# Side-chain swaps in a minibinder for a probable nicotinate-nucleotide adenylyltransferase

The target is a probable nicotinate-nucleotide adenylyltransferase from Lachnospiraceae.

Target sequence: MEMRQQKIGIMGGTFDPIHYGHLLIAQSAADEFQLDKVLFVPTGKSPHKQEELVTDAEKRCHMVKLAIASNEKFCFCDMEVKNQGVNYTYATLEKLWKLYDDSRLYFIMGGDSLKDFSSWREPGLICKYAVILAAVRDEMAGLEMRETIEELSELYQAKIHMLHSPNFSVSSRSIRERLKKNHSVRYLVPDEVREFIYREKIYTGGIL

Starting binder sequence: EKEYTIEEMAELFAENPELLKDFEAYAAENGAFSSEEIKELAKNGSVEAIAELLEELFDDDEGEYYFDVQEIIREYLREQ

Co-folded model of the target and the binder:
């Protein structure tokens, strides 16, 4: 029996809330690149005005845990929400690269972010620590992205691949807007996440 | 720790190009503004233009970026 290097996907985001778009991208990455697991790494801190805002970060983390609980490949990682400073991708990947020193890291990002990738903090280090998976919203966007991928790959000596997933065009922002209007988000987020949002009155505008 | 007003932040960004570059990197990673928008600000930005951009940023995210931008400024000033 031959041991092979573990492949670990890194799925970051504010997840405010997590939705099926996030889950589809993560599952598509796991399938296409034979990932052994995908770490979900919530980011962003709410302003420290009152206890209510601290709970907001905790609520986003809880929703992620609820959304991924049934998938044995999906794992929760709280390292960014616990970090006291500003979170930069290169620093998070460096910590993971050292922690999982026998693994190959795959960083999952939105493809439309590639145009600004050179302005990120330490893009060369990001490419040293991880293979980049750039999620494509549709097949036409993928054709437009190929030149950017080729340029960045050459510039940073990077491994950058397009990641294809089923189209899901609903954003966390549109989900929050629906909830403020008391519209249902059934079928946009897992039922456990939807039930938690209602129970905790997250995003609802206070009418209940 | 000191909490900076938007006007104070804008003054610091206008006076400190390296700090403004730290903000550019943050904004690019978070998809807040394109690098082109921030580079135009660096060329021709007044304190007022920077303040308007910060007001738009903080209004859009219900304060998430506000905390991080405070910390970017604090880290910069500690290293001076």

However plausible they look, all structures and binding effects here are computed predictions, not measurements.

## Helix 2 and the acidic loop

Q: What is the binding outcome of E24R+A25G?

A: Improved binding is predicted, and this candidate becomes the current lead. On the binder's helix 2, Glu24 grazes target Ser119, while Arg24 finds no lasting partner. Ala25 rests against target Arg121, while Gly25 only skims target Ser119 and Trp120. Binder Ala28 loosens from Ser119, and the salt bridges from binder Asp60 and Glu62 disappear. These losses do not explain the gain.

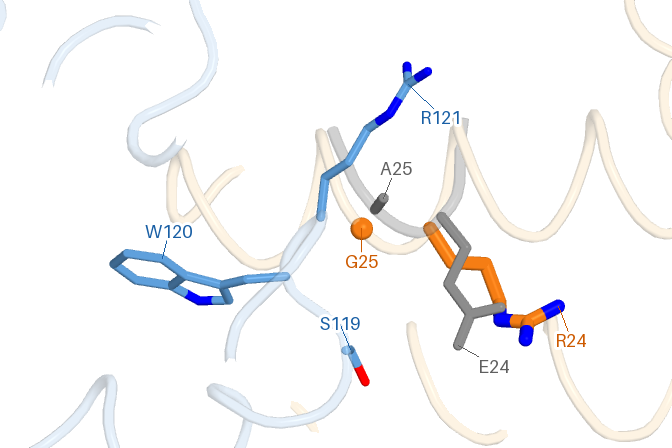
E24R and A25G, with old side chains in gray, new ones in orange, and target Ser119, Trp120 and Arg121 in blue. Only one of the repeated predictions is pictured each time, with dashes for its possible hydrogen bonds; a bond that most other predictions lack is treated as absent in the text.

Q: How does E29T+E75R change affinity for the target?

A: It is predicted to lower it sharply, leaving no reliable bound arrangement. In the current lead, binder Glu29 lies against target Tyr88 and Trp120 and hydrogen-bonds to the backbone and side chain of target Thr89. Shorter, neutral threonine probably cannot do the same. On helix 5, Arg75 may also repel target Arg121, which Glu75 brushes.

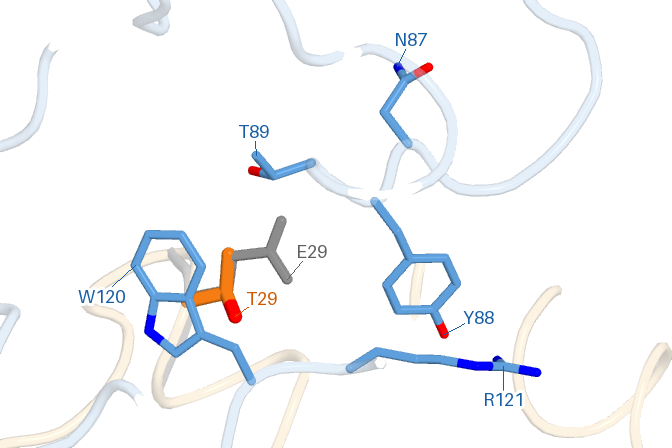
E29T laid onto the earlier pose, near target Tyr88, Thr89 and Trp120.

Q: How would A28M+E62I+E75D change the binder's engagement with the target?

A: It greatly weakens predicted engagement. Binder Met28 presses on target Asp116, which alanine only grazes, while Ile62 in the loop and Asp75 lose faint contacts. The binder shifts: its Lys39 pairs with Asp116, but its Ser35 loses a hydrogen bond there and its Glu29 leaves target Tyr88. Methionine's bulk may force the move.

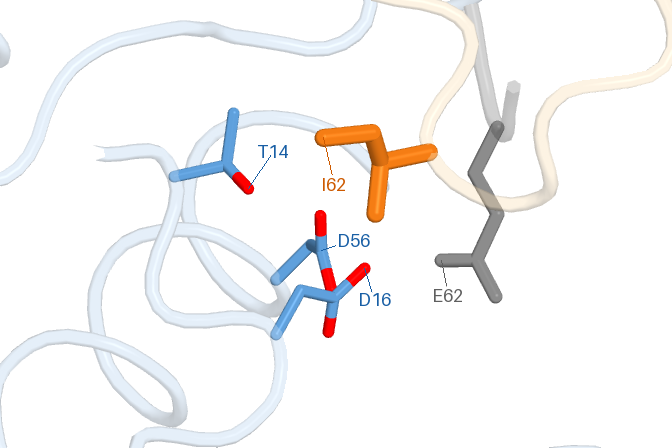
E62I with the old binder laid onto the new pose, near target Thr14, Asp16 and Asp56.

Q: Should A28H+E62D be carried forward?

A: No; predicted binding falls steeply. Binder His28 hydrogen-bonds to target Ser113 and Trp120 and packs against them and Asp116, far more than alanine manages. Asp62 loses a slight touch on target Pro47. The binder shifts again, with its Asp22 and Asp68 forming salt bridges to target Arg121 and Lys45. Extra contacts may not repay the displacement caused by a larger residue 28.

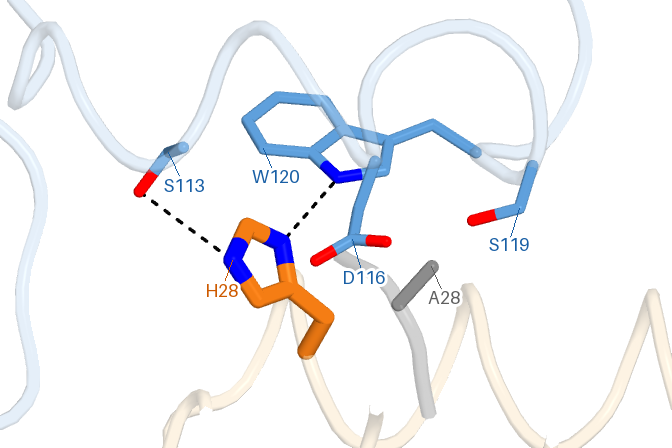
A28H beside target Ser113, Asp116, Ser119 and Trp120.

Q: Does E29F+E62L+G63W raise binding?

A: It doesn't; predicted binding drops heavily, and the binder cannot be placed with confidence. Phenylalanine cannot reproduce binder Glu29's hydrogen bonds to target Thr89. The other swaps put greasy side chains into an acidic loop that only skirts target Pro47, and replacing Gly63 may also restrict that loop's shape.

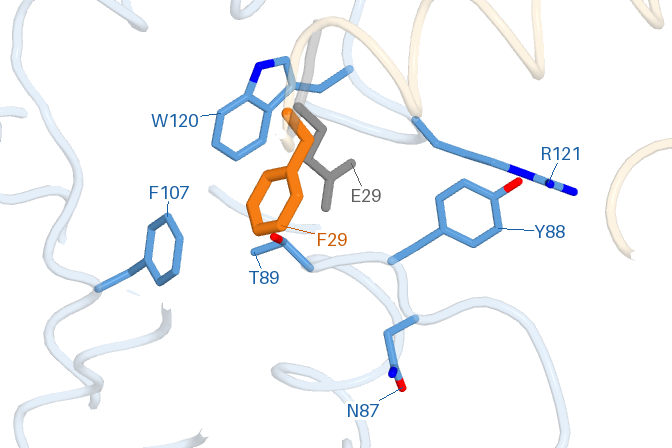
E29F laid onto the earlier pose, near target Tyr88, Thr89 and Trp120.

## Helices 3 and 5 and their neighbours

Q: What does E29K+E64W+I72R do to binding?

A: Severely impaired binding is predicted, with no dependable docking position. Lys29 reverses the charge of the binder's partner for target Thr89. On helix 5, bulky tryptophan replaces Glu64 against target Gly44, and charged arginine replaces Ile72 against hydrophobic target Val86. Any of these could be responsible.

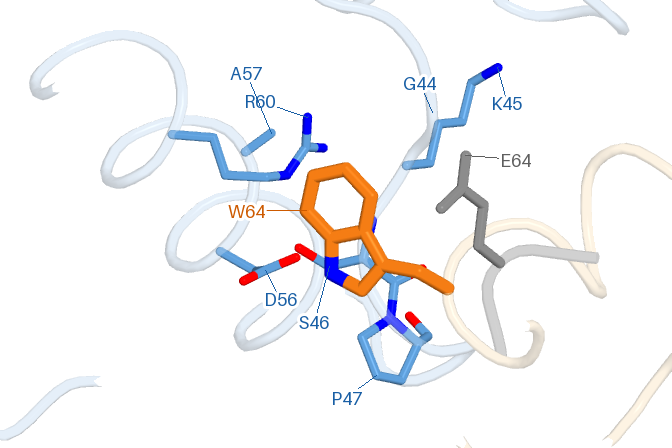
E64W laid onto the earlier pose, near target Gly44, Lys45 and Pro47.

Q: How does I38V+E64D+E75Y affect affinity?

A: The prediction is lower affinity. Binder Val38, on helix 3, and Tyr75 lose light contacts with target Asp116 and Arg121. Asp64 trades packing on target Gly44 for packing and a backbone hydrogen bond at Lys45. The binder moves, and its Asp60 and Asp61 pair with target Arg173 and Arg176, but these gains apparently do not compensate.

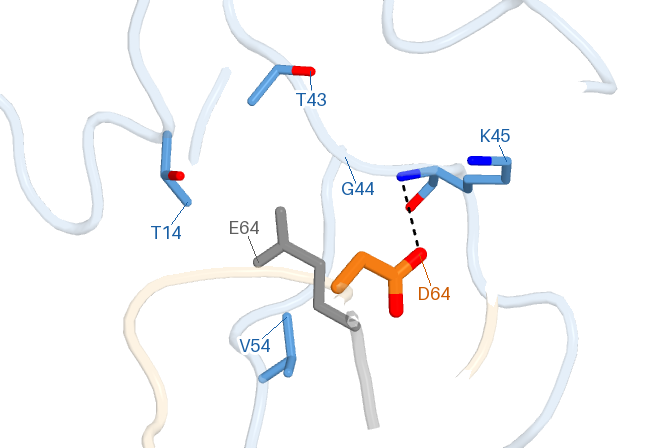
E64D beside target Thr43, Gly44 and Lys45.

Q: How would E62M+E64S+F67Y alter engagement?

A: It leaves predicted engagement about the same, so the current lead stays. Binder Met62 keeps a faint touch on target Pro47 and adds others, including Asp16 and Tyr203. Ser64 merely brushes target Gly44 and Lys45, where glutamate packs on Gly44. Tyr67 grazes target His48, while phenylalanine has no firm partner. This edge of the interface seems tolerant.

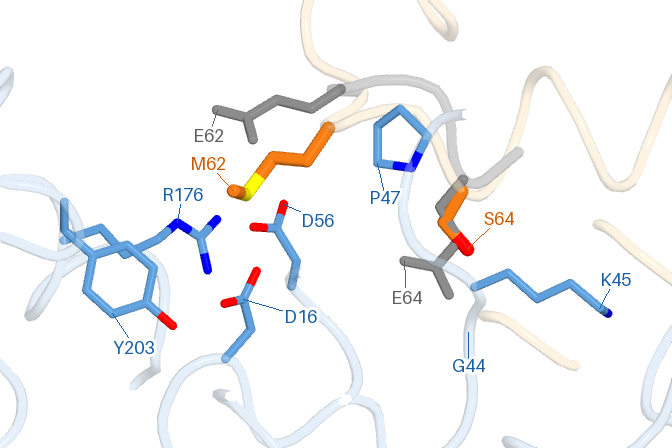
E62M and E64S near target Asp16, Gly44, Lys45 and Pro47.

Q: Should Y26R+I38V+F67K go into the next round?

A: No; predicted binding is badly undermined, and no convincing complex emerges. Binder Tyr26 lays its ring against target Val86 and Tyr88, a surface that flexible, charged arginine probably covers poorly. Ile38 and Phe67 contribute little direct contact in the current lead, so Tyr26 is the likeliest loss.

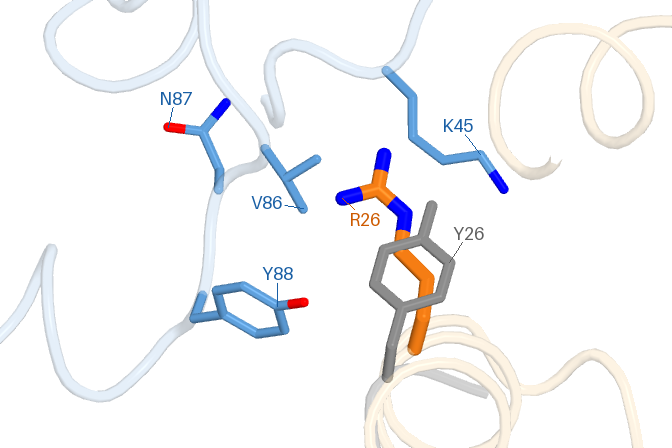
Y26R beside target Val86, Asn87 and Tyr88.

Q: Does L19A+E37Q+I38L raise binding?

A: It does in the prediction, and this candidate becomes the current lead. Binder positions 19 and 37 stay clear of the target, but Leu38 packs against target Asp116, which isoleucine only skims. Binder Ala28 regains target Ser119, Asp60 pairs with target Arg173, and Glu75 hydrogen-bonds to the backbone of target Val86, although binder Asp68 leaves that valine. Leucine's shape may help, but its share cannot be separated out.

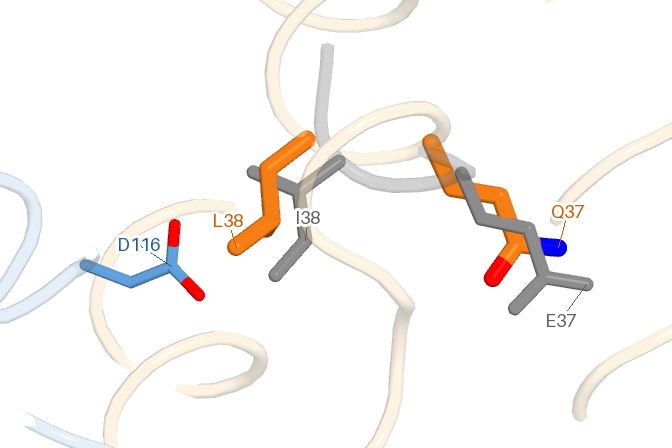
I38L and E37Q, shown with target Asp116.

## The loop and the helices facing Val86

Q: What is the binding outcome of K21I+E62D+Y66E?

A: Predicted binding is greatly impaired, with no trustworthy placement. In the current lead, binder Glu62 forms salt bridges with target Arg173 and Arg176, while lying close to the like-charged target Asp16. Aspartate has less reach. Neither binder Lys21 nor Tyr66 holds the target steadily, so any harm there could be indirect.

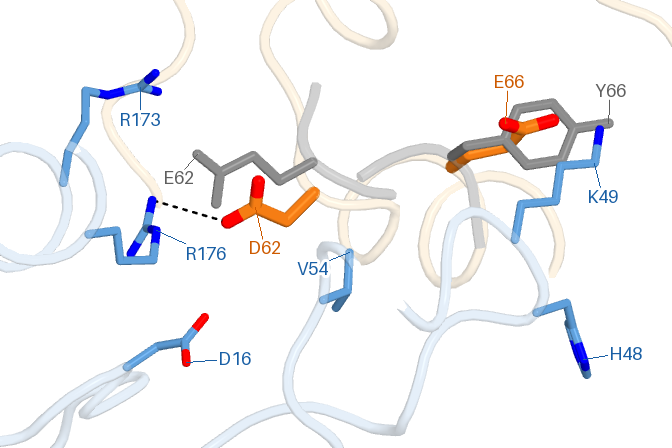
E62D and Y66E near target Asp16, His48, Arg173 and Arg176.

Q: How does R24F+E71S change affinity?

A: It lowers predicted affinity substantially. Binder position 24 grazes target Ser119 with either side chain. Glu71, however, packs along target Gly85 and Val86, while short serine scarcely reaches Val86. Binder Leu38 and Glu75 also lose their holds, though Glu29 gains a backbone hydrogen bond to target Arg121. Side-chain length at 71 probably matters.

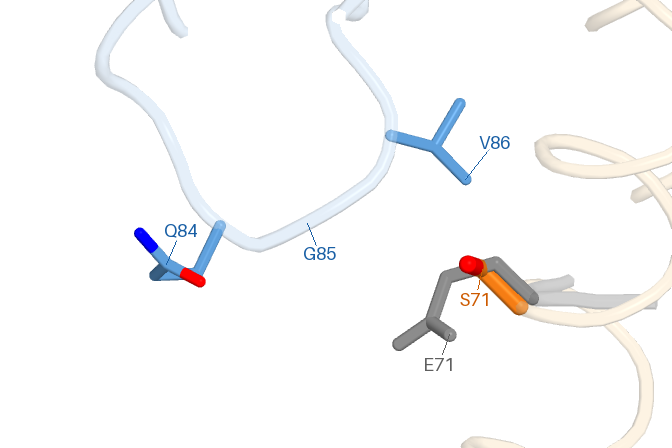
E71S beside target Gln84, Gly85 and Val86.

Q: How would G25A+L38I+F67E change engagement?

A: Predicted engagement is essentially unchanged, and the current lead is kept. Binder Ala25 packs on target Trp120 and Arg121, which glycine only brushes, and binder Asp22 and Glu29 add hydrogen bonds to target Tyr88 and Arg121. Meanwhile, Ile38 loosens from target Asp116, and Glu67 gives up phenylalanine's contact with target Pro47. Gains and losses may cancel.

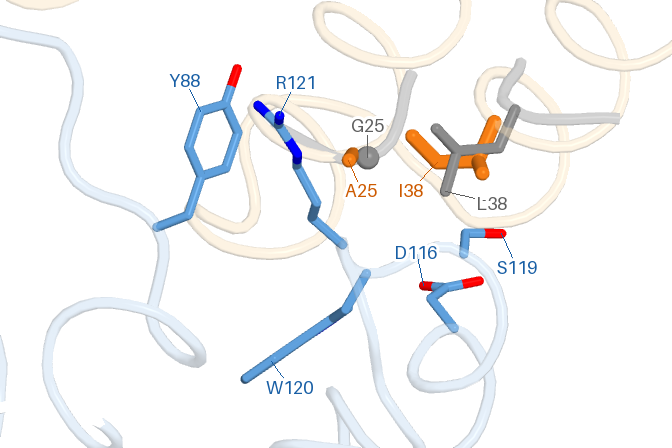
G25A and L38I near target Asp116, Ser119, Trp120 and Arg121.

Q: Is Y26K+E29D+I72V worth carrying forward?

A: No; predicted binding suffers greatly, and the binder finds no clear seat. Its Tyr26 and Ile72 both pack on target Val86, and the replacements offer less hydrophobic bulk. Asp29 keeps glutamate's charge but may be too short to bond with target Thr89 while resting on Trp120.

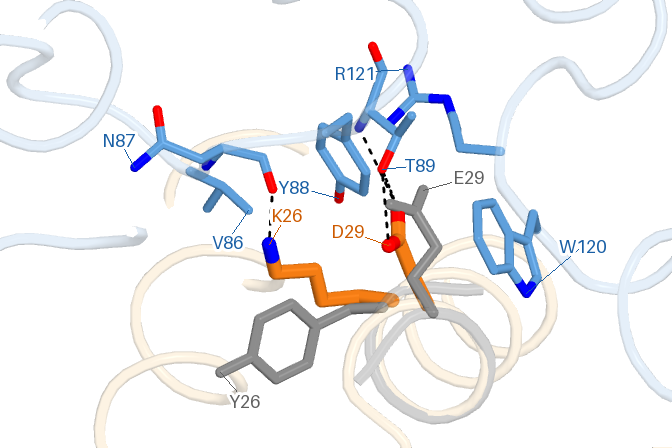
E29D and Y26K near target Val86, Tyr88, Thr89 and Trp120.

Q: Does K21I+D61E+E62D raise binding?

A: It is predicted to, and this candidate becomes the current lead. Binder Ile21 gains a light touch on target Arg121, and position 61 remains unengaged. Asp62 escapes target Asp16, perhaps easing repulsion, but the loop loses its salt bridges to target Arg173 and Arg176, so the contacts explain little. K21I and E62D also appear in the earlier candidate with Y66E, which casts suspicion on that swap.

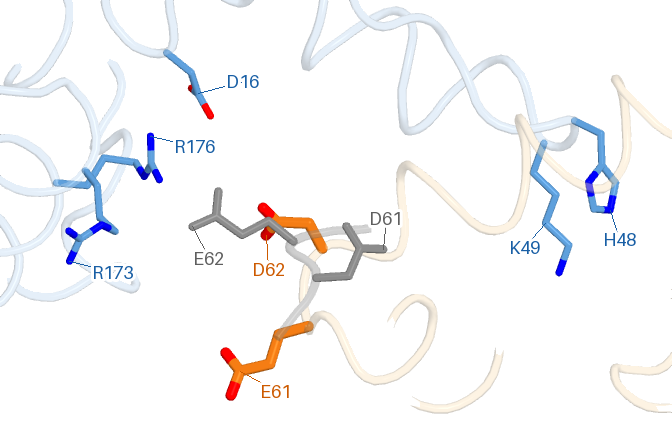
E62D and D61E near target Asp16, Arg173 and Arg176.

## Along helix 2

Q: What does R24Y+Y26R do to binding?

A: Predicted binding is much poorer, with no credible bound position. In the current lead, binder Arg24 hydrogen-bonds to target Ser119 and Tyr26 covers target Val86. Both contacts are put at risk, and every candidate with a positive charge replacing Tyr26 fares this way.

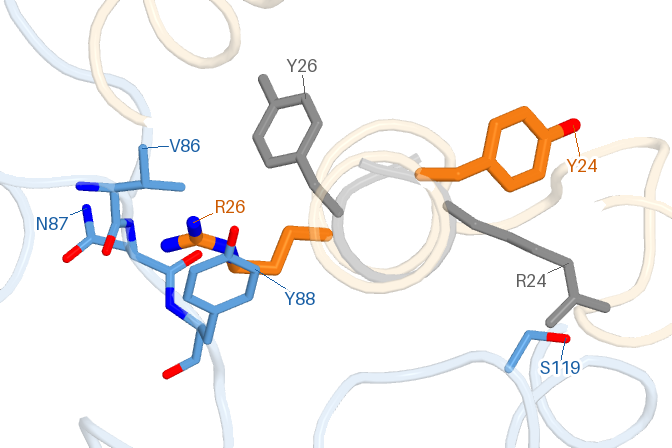
Y26R and R24Y laid onto the earlier pose, near target Val86, Tyr88 and Ser119.

Q: How does N30E+Y66E change affinity?

A: It is predicted to reduce it sharply, leaving the binder's placement uncertain. Neither binder Asn30 nor Tyr66 has a steady target partner, so lost contacts cannot explain this. Both candidates carrying Y66E fare badly, suggesting that the ring supports the binder's fold or that more negative charge there is unwelcome.

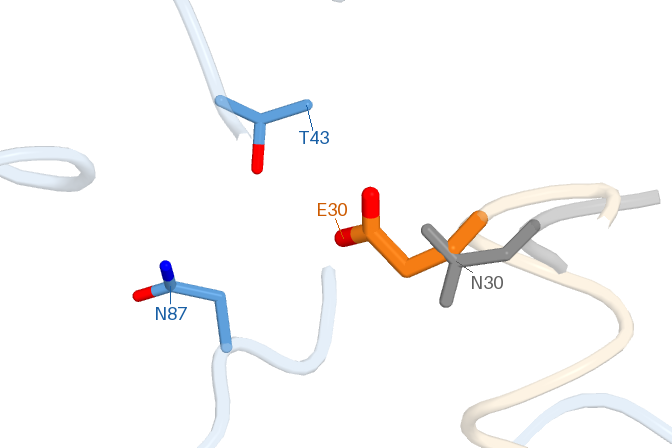
N30E laid onto the earlier pose, near target Thr43 and Asn87.

## The interface as a whole

The best design carries L19A+K21I+E24R+A25G+E37Q+I38L+D61E+E62D. Its predicted binding is far better than the starting binder's, and its interface is modelled with confidence.

Final binder sequence: EKEYTIEEMAELFAENPEALIDFRGYAAENGAFSSEQLKELAKNGSVEAIAELLEELFDDEDGEYYFDVQEIIREYLREQ

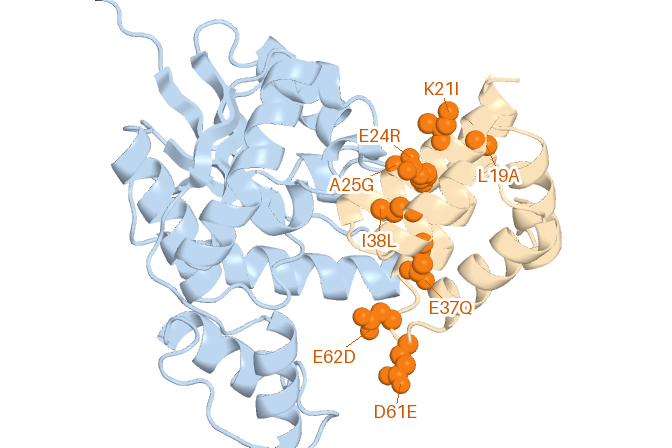
The final complex, with the target in pale blue, the binder in pale orange, and side chains that differ from the start as orange spheres.

Since swaps always come in groups, individual preferences are inferences. The predictions favor glutamate at binder position 29, bonding to target Thr89 between Tyr88 and Trp120. They also favor surrounding target Val86 with an aromatic ring at 26, a long side chain at 71, hydrophobic isoleucine at 72, and glutamate at 75 to bond with its backbone.

Near target Asp116 and Ser119, the favored binder has small residues at 25 and 28, hydrogen-bonding Arg24 and Ser35, and leucine at 38. Binder Asp22 and Asp68 add salt bridges to target Arg121 and Lys45. Binder positions 62, 64 and 67 look more forgiving, and the loop's salt bridges appear dispensable.

The predictions argue against replacing binder Glu29, even with aspartate, and against positive charge at 26, bulk at 28, a short side chain at 71, or glutamate in place of Tyr66.